Shaping a Minibinder for Ribosomal Protein uL22

How does a small helical protein grip a surface where hydrophobic side chains sit among charges of both signs? It has to cover the nonpolar patches without stranding charged groups away from water. That is the problem posed by this site on large ribosomal subunit protein uL22, from a Poribacteria bacterium.

Target sequence: MSARAVAKNAPLSAQKVRLVADLVRNKTVNEAVDLLHYNGNRASHIVGRLLKSAVANAEELDATEAWHEGADLDPDALFVKKIFVDEGVTMKRIRPRARGMAFRVLRRRCHITLEVDDR

Starting binder, 65 residues: SPDDQLDTELPEDDPEELRRVYEEKMGEAKKRMDELRAEGASKKRKRKIWMLILELLVVYGDLRQ

Predicted starting complex, target first:
Amino acid sequence: MSARAVAKNAPLSAQKVRLVADLVRNKTVNEAVDLLHYNGNRASHIVGRLLKSAVANAEELDATEAWHEGADLDPDALFVKKIFVDEGVTMKRIRPRARGMAFRVLRRRCHITLEVDDR
Amino acid sequence: SPDDQLDTELPEDDPEELRRVYEEKMGEAKKRMDELRAEGASKKRKRKIWMLILELLVVYGDLRQ
């Protein structure tokens, strides 16, 4: 049983997040921390938050003896087993202006799933 | 008392001080993790420092934005 975290409606395009997802996929958590720090952009920060959440979920499974049928969680062996990004709903907003002028503002969103495991 | 004062508190007002304190605390945490590995410390002890490292990453990212 792996540990999973999801960020829904992240305020970034899926394309930008996939670049960071590719960077950390199959990296240990220790390696991913360094990569996210040095990469340093908004997508890296969001993935970093998600990584911390997935690790916290693994810790909870370990504390309840649900981690791989009661095996001890090893921090040094935990790695990003899965990370993928789905496109979310693009927000279309119409902002009224004087004289009836209106224009659309498009806000791209995505959903990010990150899974950590030690096997 | 080797590592009882490790925390994730970072200065908020000065970007250069933020970076300096972050690098200092992250360096101390990683050094402590290396010491724990070398002495064969329990996973529970390593986990405490490990979660602090993750918290430092997130807090630094929050404040740097």
């Amino acid at each position: 049983m792996s540990a999973r975290a999801v960020a829904k409606n992240a305020p970034l395009s899926a394309q930008k997040v996939r670049l960071v997802a590719d960077l950390v996929r199959n990296k240990t958590v220790n390696e991913a921390v360094d990569l996210l720090h040095y990469n340093g952009n908004r997508a890296s920060h969001i993935v970093g938050r998600l990584l911390k959440s997935a690790v916290a979920n693994a810790e909870e499974l370990d504390a309840t003896e649900a981690w791989h049928e009661g095996a001890d969680l090893d921090p040094d062996a935990l790695f990003v087993k899965k990370i993928f990004v789905d496109e979310g709903v693009t927000m279309k907003r119409i902002r009224p202006r004087a004289r009836g002028m209106a224009f659309r503002v498009l806000r791209r969103r995505c959903h990010i799933t990150l899974e950590v495991d030690d096997r | 008392s080797p590592d009882d004062q490790l925390d994730t508190e970072l200065p908020e007002d000065d970007p250069e001080e933020l970076r300096r304190v972050y690098e200092e605390k992250m360096g101390e945490a990683k050094k402590r993790m290396d010491e724990l590995r070398a002495e064969g410390a329990s996973k529970k002890r390593k986990r405490k420092i490990w979660m602090l490292i993750l918290e430092l990453l997130v807090v630094y990212g929050d404040l740097r934005q």

The binder's second helix lies across the target's helices and reaches its loop from Asp72 to Asp76, while the first helix adds contacts alongside. Each step alters the best design so far, called the parent, and is judged against it. However plausible they look, all structures and binding effects here are computed, not measured.

Step 1. L54Y replaces a leucine in the binder's second helix that rests against target Leu51, Lys52 and Val55. The variant's predicted affinity comes out far behind the parent's. No reliable bound arrangement emerges, so the reason is a guess: this hydrophobic patch may lack room for a ring and its hydroxyl. Leucine stays.

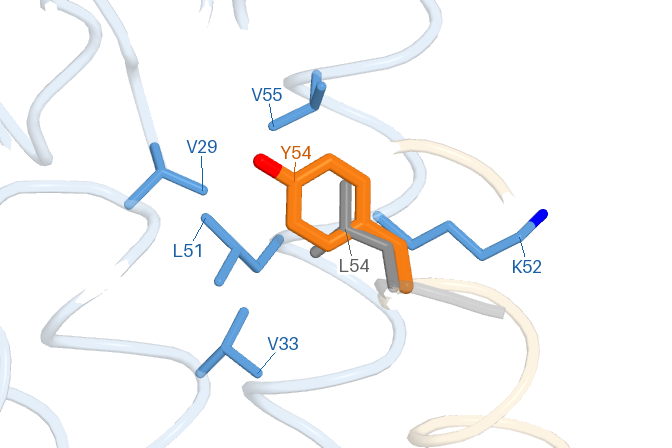
L54Y near target Leu51, Lys52 and Val55, with the old side chain gray, the new one orange and target residues blue. Only one of the repeated predictions is pictured each time, with dashes for its possible hydrogen bonds; the text follows the consensus of the predictions, so the two can differ.

Step 2. Binder Asp62 hydrogen-bonds to and packs against target His45, and forms a salt bridge with target Arg49. When you put in D62L, modelled affinity falls sharply. Leucine only grazes His45 and cannot pair with the arginine, suggesting that this basic corner needs a polar partner. The change is dropped.

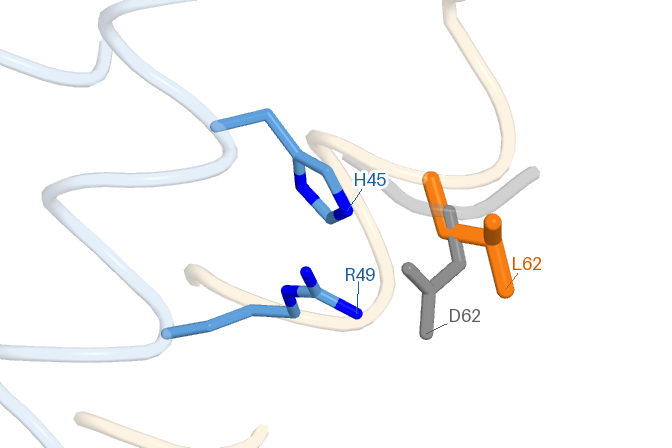
D62L beside target His45 and Arg49.

Step 3. L57V and V58T alter neighboring binder residues: Leu57 touches target Val33 and His37, and Val58 touches target Arg49 and Lys52. The computed binding call is much weaker than the parent's. The new valine reaches only Val33, the threonine only Lys52, and binder Leu54 loses some packing too. Thinner hydrophobic coverage probably matters, though neither change can be blamed individually. Both are discarded.

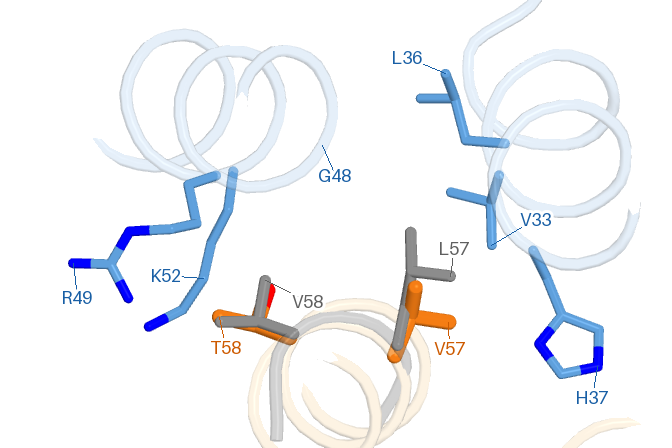
L57V and V58T among target Val33, His37, Arg49 and Lys52.

Step 4. R19E reverses the charge of a first-helix residue that has no lasting target contact. The predicted result is a gain in binding over the parent. Glu19 hydrogen-bonds to target His37, while binder Tyr22 gives up its own bond to that ring. Binder Lys43 also trades loop packing for a salt bridge with target Asp62. An acid may suit the histidine's surroundings better than arginine does. This variant becomes the parent.

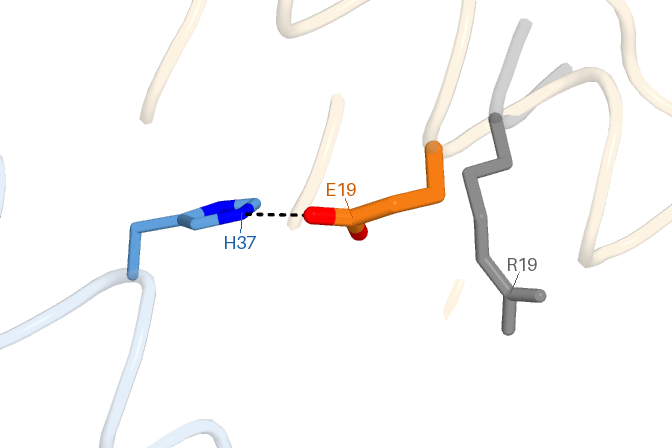
R19E near target His37.

Step 5. V58F puts an aromatic ring in place of the binder valine lying against target Arg49 and Lys52. Its expected affinity trails the parent's by a wide margin. Phenylalanine keeps both partners and adds target His45, but binder Asp62 loses its hydrogen bond to His45 and binder Leu54 leaves Lys52. The extra bulk seems to disturb its neighbors, and valine is retained.

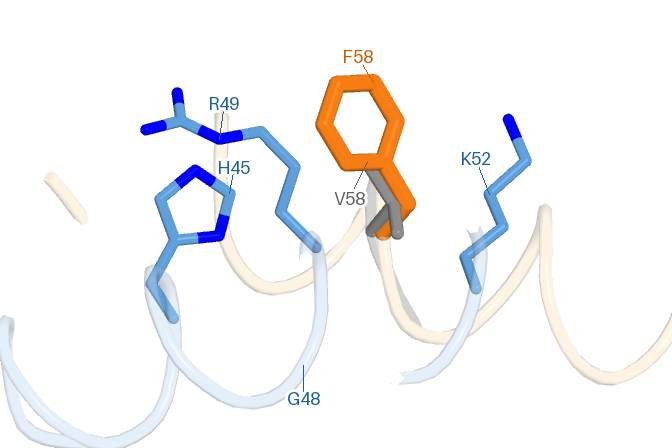
V58F with target His45, Arg49 and Lys52.

Step 6. Binder Glu55 lies along target Lys52 and forms a salt bridge with it. With E55A, predicted affinity falls. Alanine scarcely reaches the lysine, and contacts shuffle around target His37 and the loop. Glutamate probably earns its place by matching both the lysine's charge and its long stem. The parent is kept.

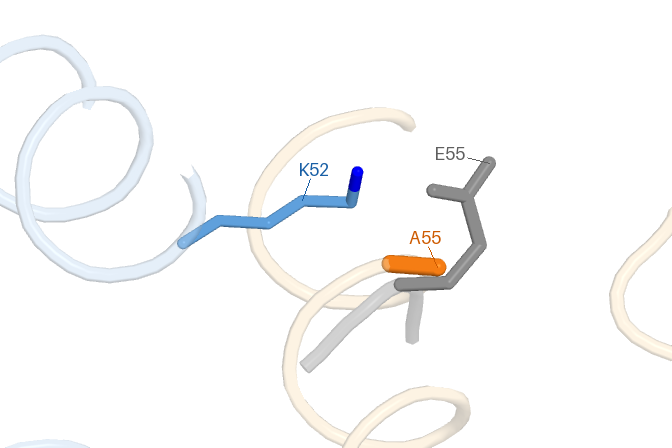
E55A opposite target Lys52.

Step 7. M51Y exchanges a flexible binder methionine, which touches target Lys52 and Ala56 in the parent, for tyrosine. Binding is predicted to weaken. Tyrosine packs against and hydrogen-bonds to Lys52 but leaves Ala56. Methionine may simply follow this surface better, although contacts gained elsewhere make the loss hard to explain. The change is set aside.

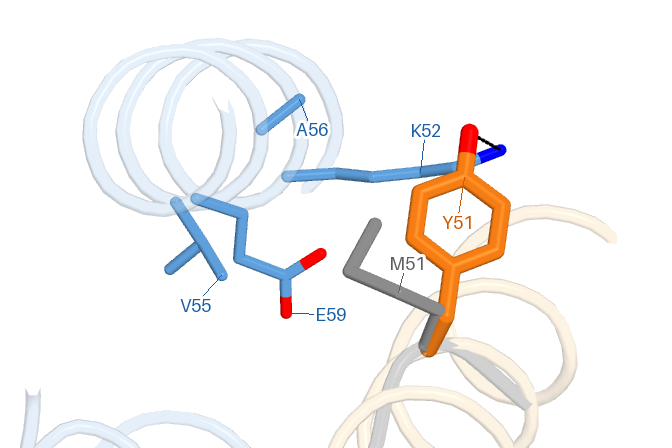
M51Y near target Lys52, Val55 and Ala56.

Step 8. V58G removes the binder side chain that meets target Arg49 and Lys52. The computed result is a large loss of binding relative to the parent, with no dependable placement on the target. Glycine offers nothing to pack and tends to loosen helices, and either effect could be responsible. Val58 remains.

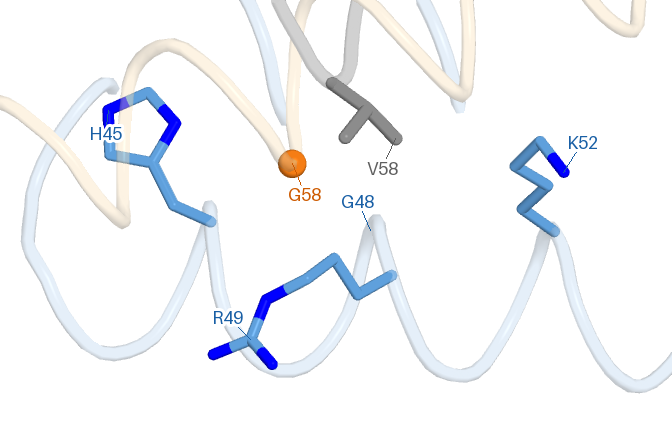
V58G facing target Arg49 and Lys52.

Step 9. Y22D and L57T make two binder positions smaller and more polar. Tyr22 rests on target His37, while Leu57 covers target Val33, Leu36 and His37. Modelled affinity ends up far below the parent's, and the complex cannot be placed with confidence. Uncovering His37 from both helices is a plausible cause, but the two effects cannot be separated. Neither change is kept.

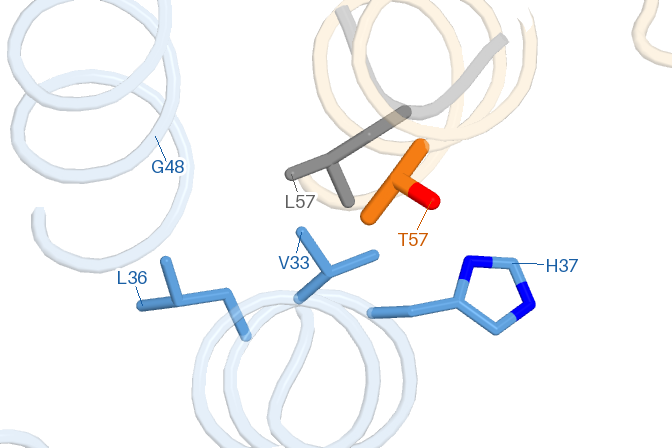
L57T with target Val33, Leu36 and His37.

Step 10. Binder Trp50 spans target Val29, Val55, Glu59, Pro75 and Leu78. When you introduce W50L, predicted affinity rises. Leucine touches just Val29 and Pro75. Binder Lys43 gives up its salt bridges to pack along target Asp72, Asp74 and Pro75, and binder Glu19 loses its bond to target His37. A smaller hydrophobic group may let the helix settle more comfortably against the loop. This is the new parent.

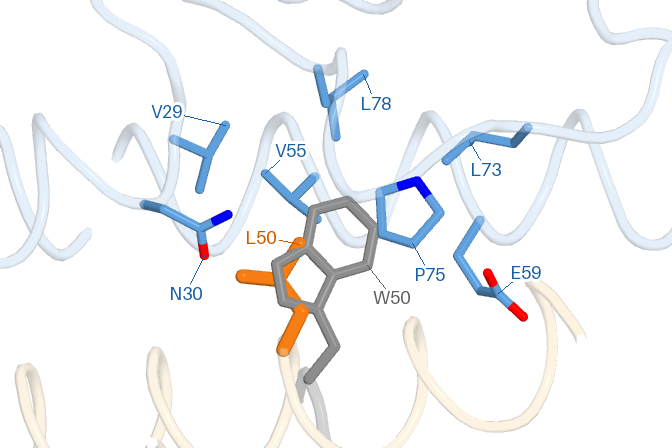
W50L among target Val29, Val55, Pro75 and Leu78.

Step 11. R64S shortens an arginine near the binder's C-terminus that hydrogen-bonds to the backbone of target Gly40. The computed binding call is essentially unchanged. Serine makes no persistent contact, while binder Glu19 and Glu23 gain hydrogen bonds to target His37 and Tyr38, respectively. The arginine's bond is probably either minor or easily compensated. The parent stays.

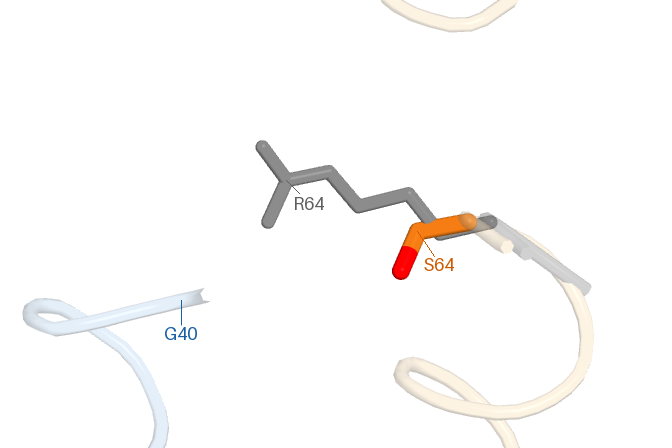
R64S near target Gly40.

Step 12. G61Y adds a large side chain where the binder only brushes target His45. The prediction is a loss of binding relative to the parent. Yet tyrosine hydrogen-bonds to the target backbone at Leu36 and His37 and packs against Leu36, Gly40, Ser44 and His45. These contacts do not explain the result, and show that a busier interface need not fare better. Glycine is kept.

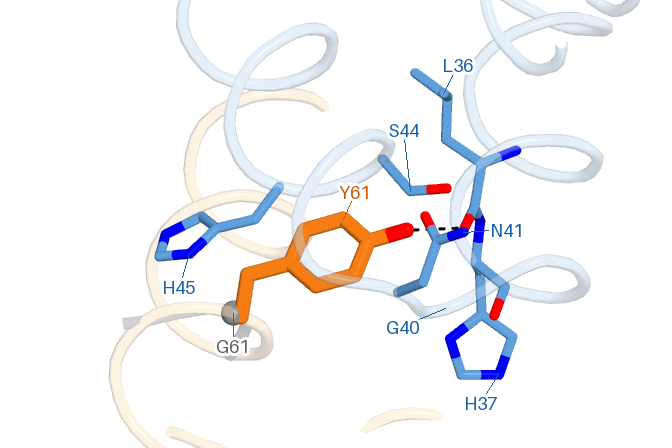
G61Y among target Leu36, His37, Gly40, Ser44 and His45.

Step 13. R37G removes a first-helix arginine that packs against and forms a salt bridge with target Asp76. Predicted affinity comes out about even with the parent's. Glycine has no regular partner, binder Met26 gains contact with target Val33, and smaller shifts occur elsewhere. The salt bridge appears dispensable, perhaps because water competes for it. With no gain, the parent stands.

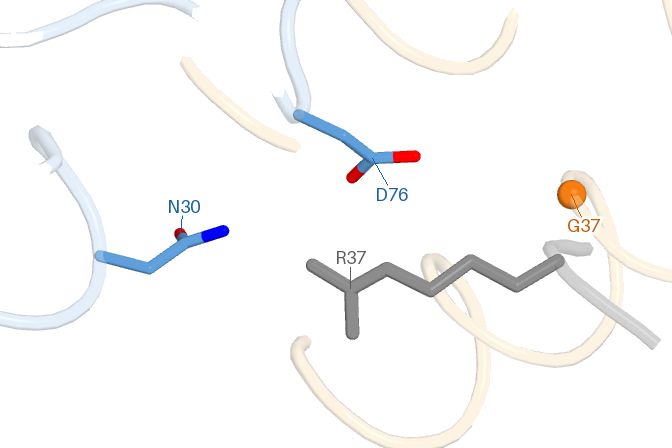
R37G near target Asn30 and Asp76.

Step 14. Y22T and V58S replace the binder's tyrosine on target His37 and its valine on target Arg49 and Lys52. When you make both changes, expected affinity drops steeply. Threonine loses steady contact, serine hardly meets its partners, and binder Asp62 loses its hydrogen bond to target His45. Lost packing is a likely cause, though either position could account for it. Both changes are rejected.

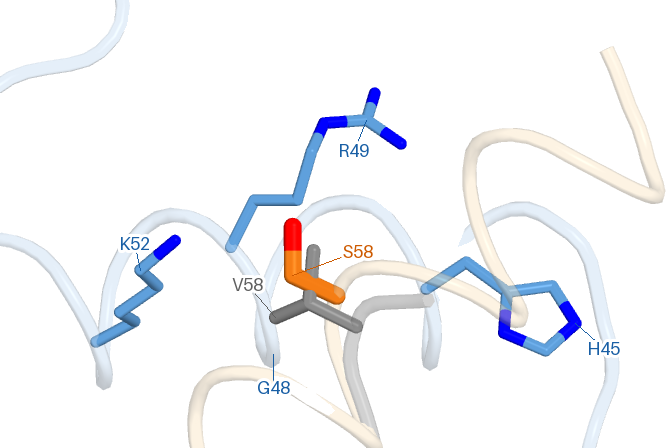
V58S beside target His45, Arg49 and Lys52.

Step 15. D13G alters a binder loop residue with no stable target contact, and K46I replaces a lysine that touches target Pro75 and pairs with target Asp76. Binding is predicted to improve. Gly13 stays clear, Ile46 keeps Pro75 without the salt bridge, and binder Glu19 and Glu23 hydrogen-bond to target His37 and Tyr38. Isoleucine may suit the proline's nonpolar ring, but the credit belongs to the pair. Both enter the parent.

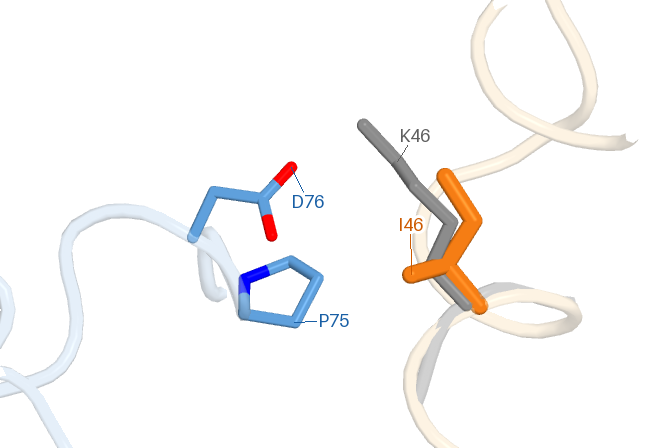
K46I beside target Pro75 and Asp76.

Step 16. K30R changes the binder lysine paired with target Asp34, and K43F changes the one lying along target Asp72, Asp74 and Pro75. The modelled result is parity with the parent in binding. Arginine preserves the salt bridge, and phenylalanine keeps the loop contacts while adding target Leu73. Each seems to do its predecessor's job, though opposing effects could cancel. Neither is carried forward.

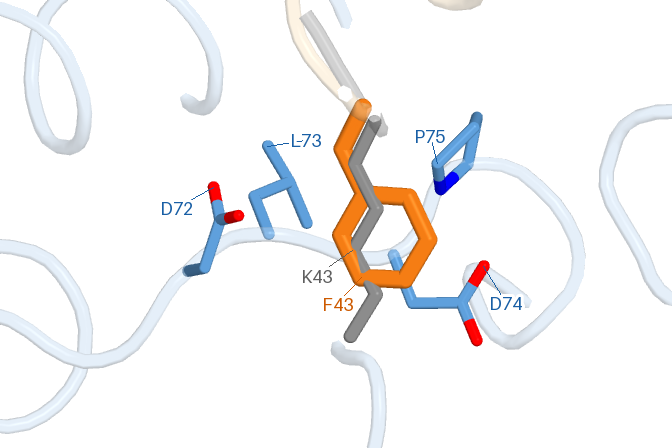
K43F along target Asp72, Leu73, Asp74 and Pro75.

Step 17. L50K places a charge where the binder's leucine meets target Val29 and Pro75. Computed affinity falls far short of the parent's, and no trustworthy complex emerges. Both tryptophan and leucine can cover this patch, so the likely trouble is the cost of burying lysine's charge there. Leucine stays.

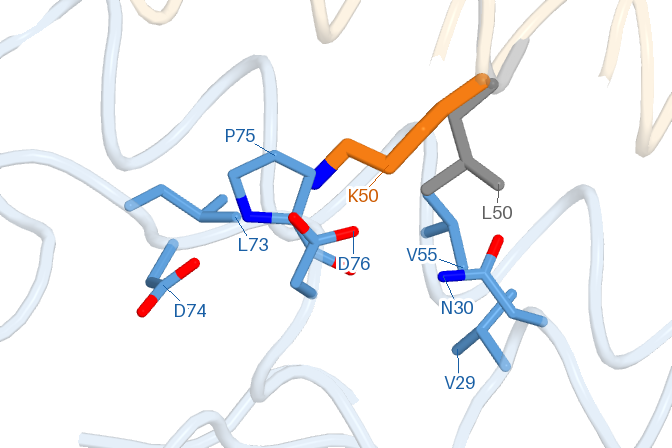
L50K laid onto the earlier design's pose, near target Val29, Val55 and Pro75.

Step 18. Binder Tyr22 packs against target His37. When you substitute Y22E, predicted affinity falls heavily. Glutamate still touches His37 and even hydrogen-bonds to it, but binder Glu19 loses its bond there and binder Glu23 switches over from target Tyr38. Acids may be crowding the histidine. Since Y22D and Y22T also appeared in poorly ranked variants, the aromatic ring itself probably matters. It is retained.

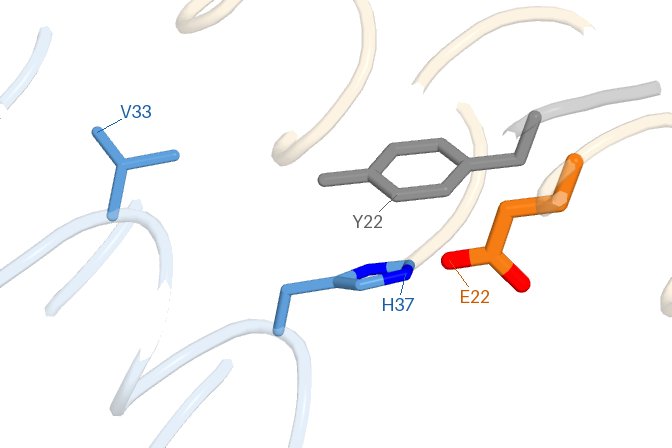
Y22E near target Val33 and His37.

Step 19. R37F substitutes phenylalanine for the binder arginine paired with target Asp76. The predicted binding call is weaker than the parent's. The ring still packs on Asp76, and binder Glu23 loses its bond to target Tyr38. Because glycine was tolerated here, the missing salt bridge is an unlikely sole explanation. A bulky nonpolar group may instead shield the aspartate from water. The change is dropped.

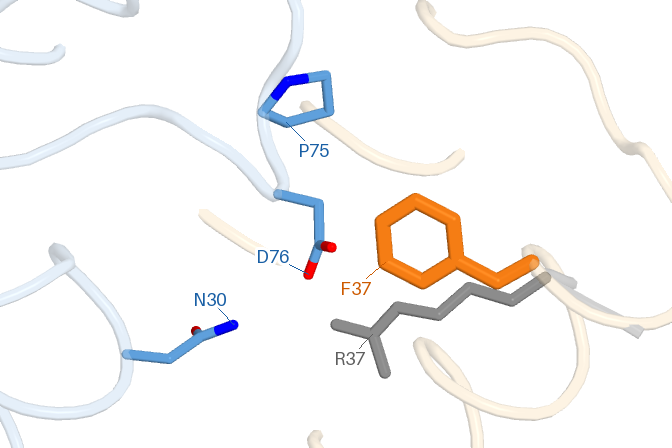
R37F near target Pro75 and Asp76.

The best design is the one from step 15, carrying D13G, R19E, K46I and W50L. It is predicted to bind far better than the starting design, with a confidently modelled interface.

Final sequence: SPDDQLDTELPEGDPEELERVYEEKMGEAKKRMDELRAEGASKKRIRKILMLILELLVVYGDLRQ

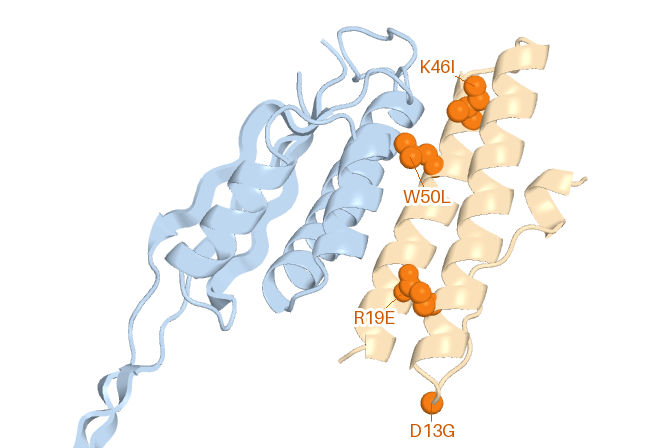
The whole final complex, with the target pale blue, the binder pale orange and side chains that differ from the start as orange spheres.

For this target, the predictions favor a closely fitted hydrophobic stripe on the binder's second helix. Leu50 covers target Val29 and Pro75, Leu54 sits among target Val29, Leu51, Lys52 and Val55, and Val58 meets target Arg49 and Lys52. Flexible Met51 is preferred to tyrosine. Leu57, over target Val33, Leu36 and His37, also looks worth keeping, though it was never changed alone.

Around that stripe, the predictions favor acids facing the target's basic residues: binder Glu55 for Lys52, and binder Asp62 for His45 and Arg49. Target His37 is best served by the aromatic ring of binder Tyr22, with Glu19 nearby, although that glutamate's hydrogen bond comes and goes. Binder Arg47 bridges to target Glu59, Asp62 and Asp72, but its contribution is untested. The binder's salt bridges to target Asp76 and hydrogen bond to target Gly40 appear optional, and Ile46 is favored in combination with Gly13.

The predictions argue against aromatic bulk at binder positions 37, 51, 54, 58 and 61, against a charge at 50, and against stripping the side chain from 58 or the acids from 55 and 62. They favor side chains that match each patch in size and polarity over those that merely touch more of it.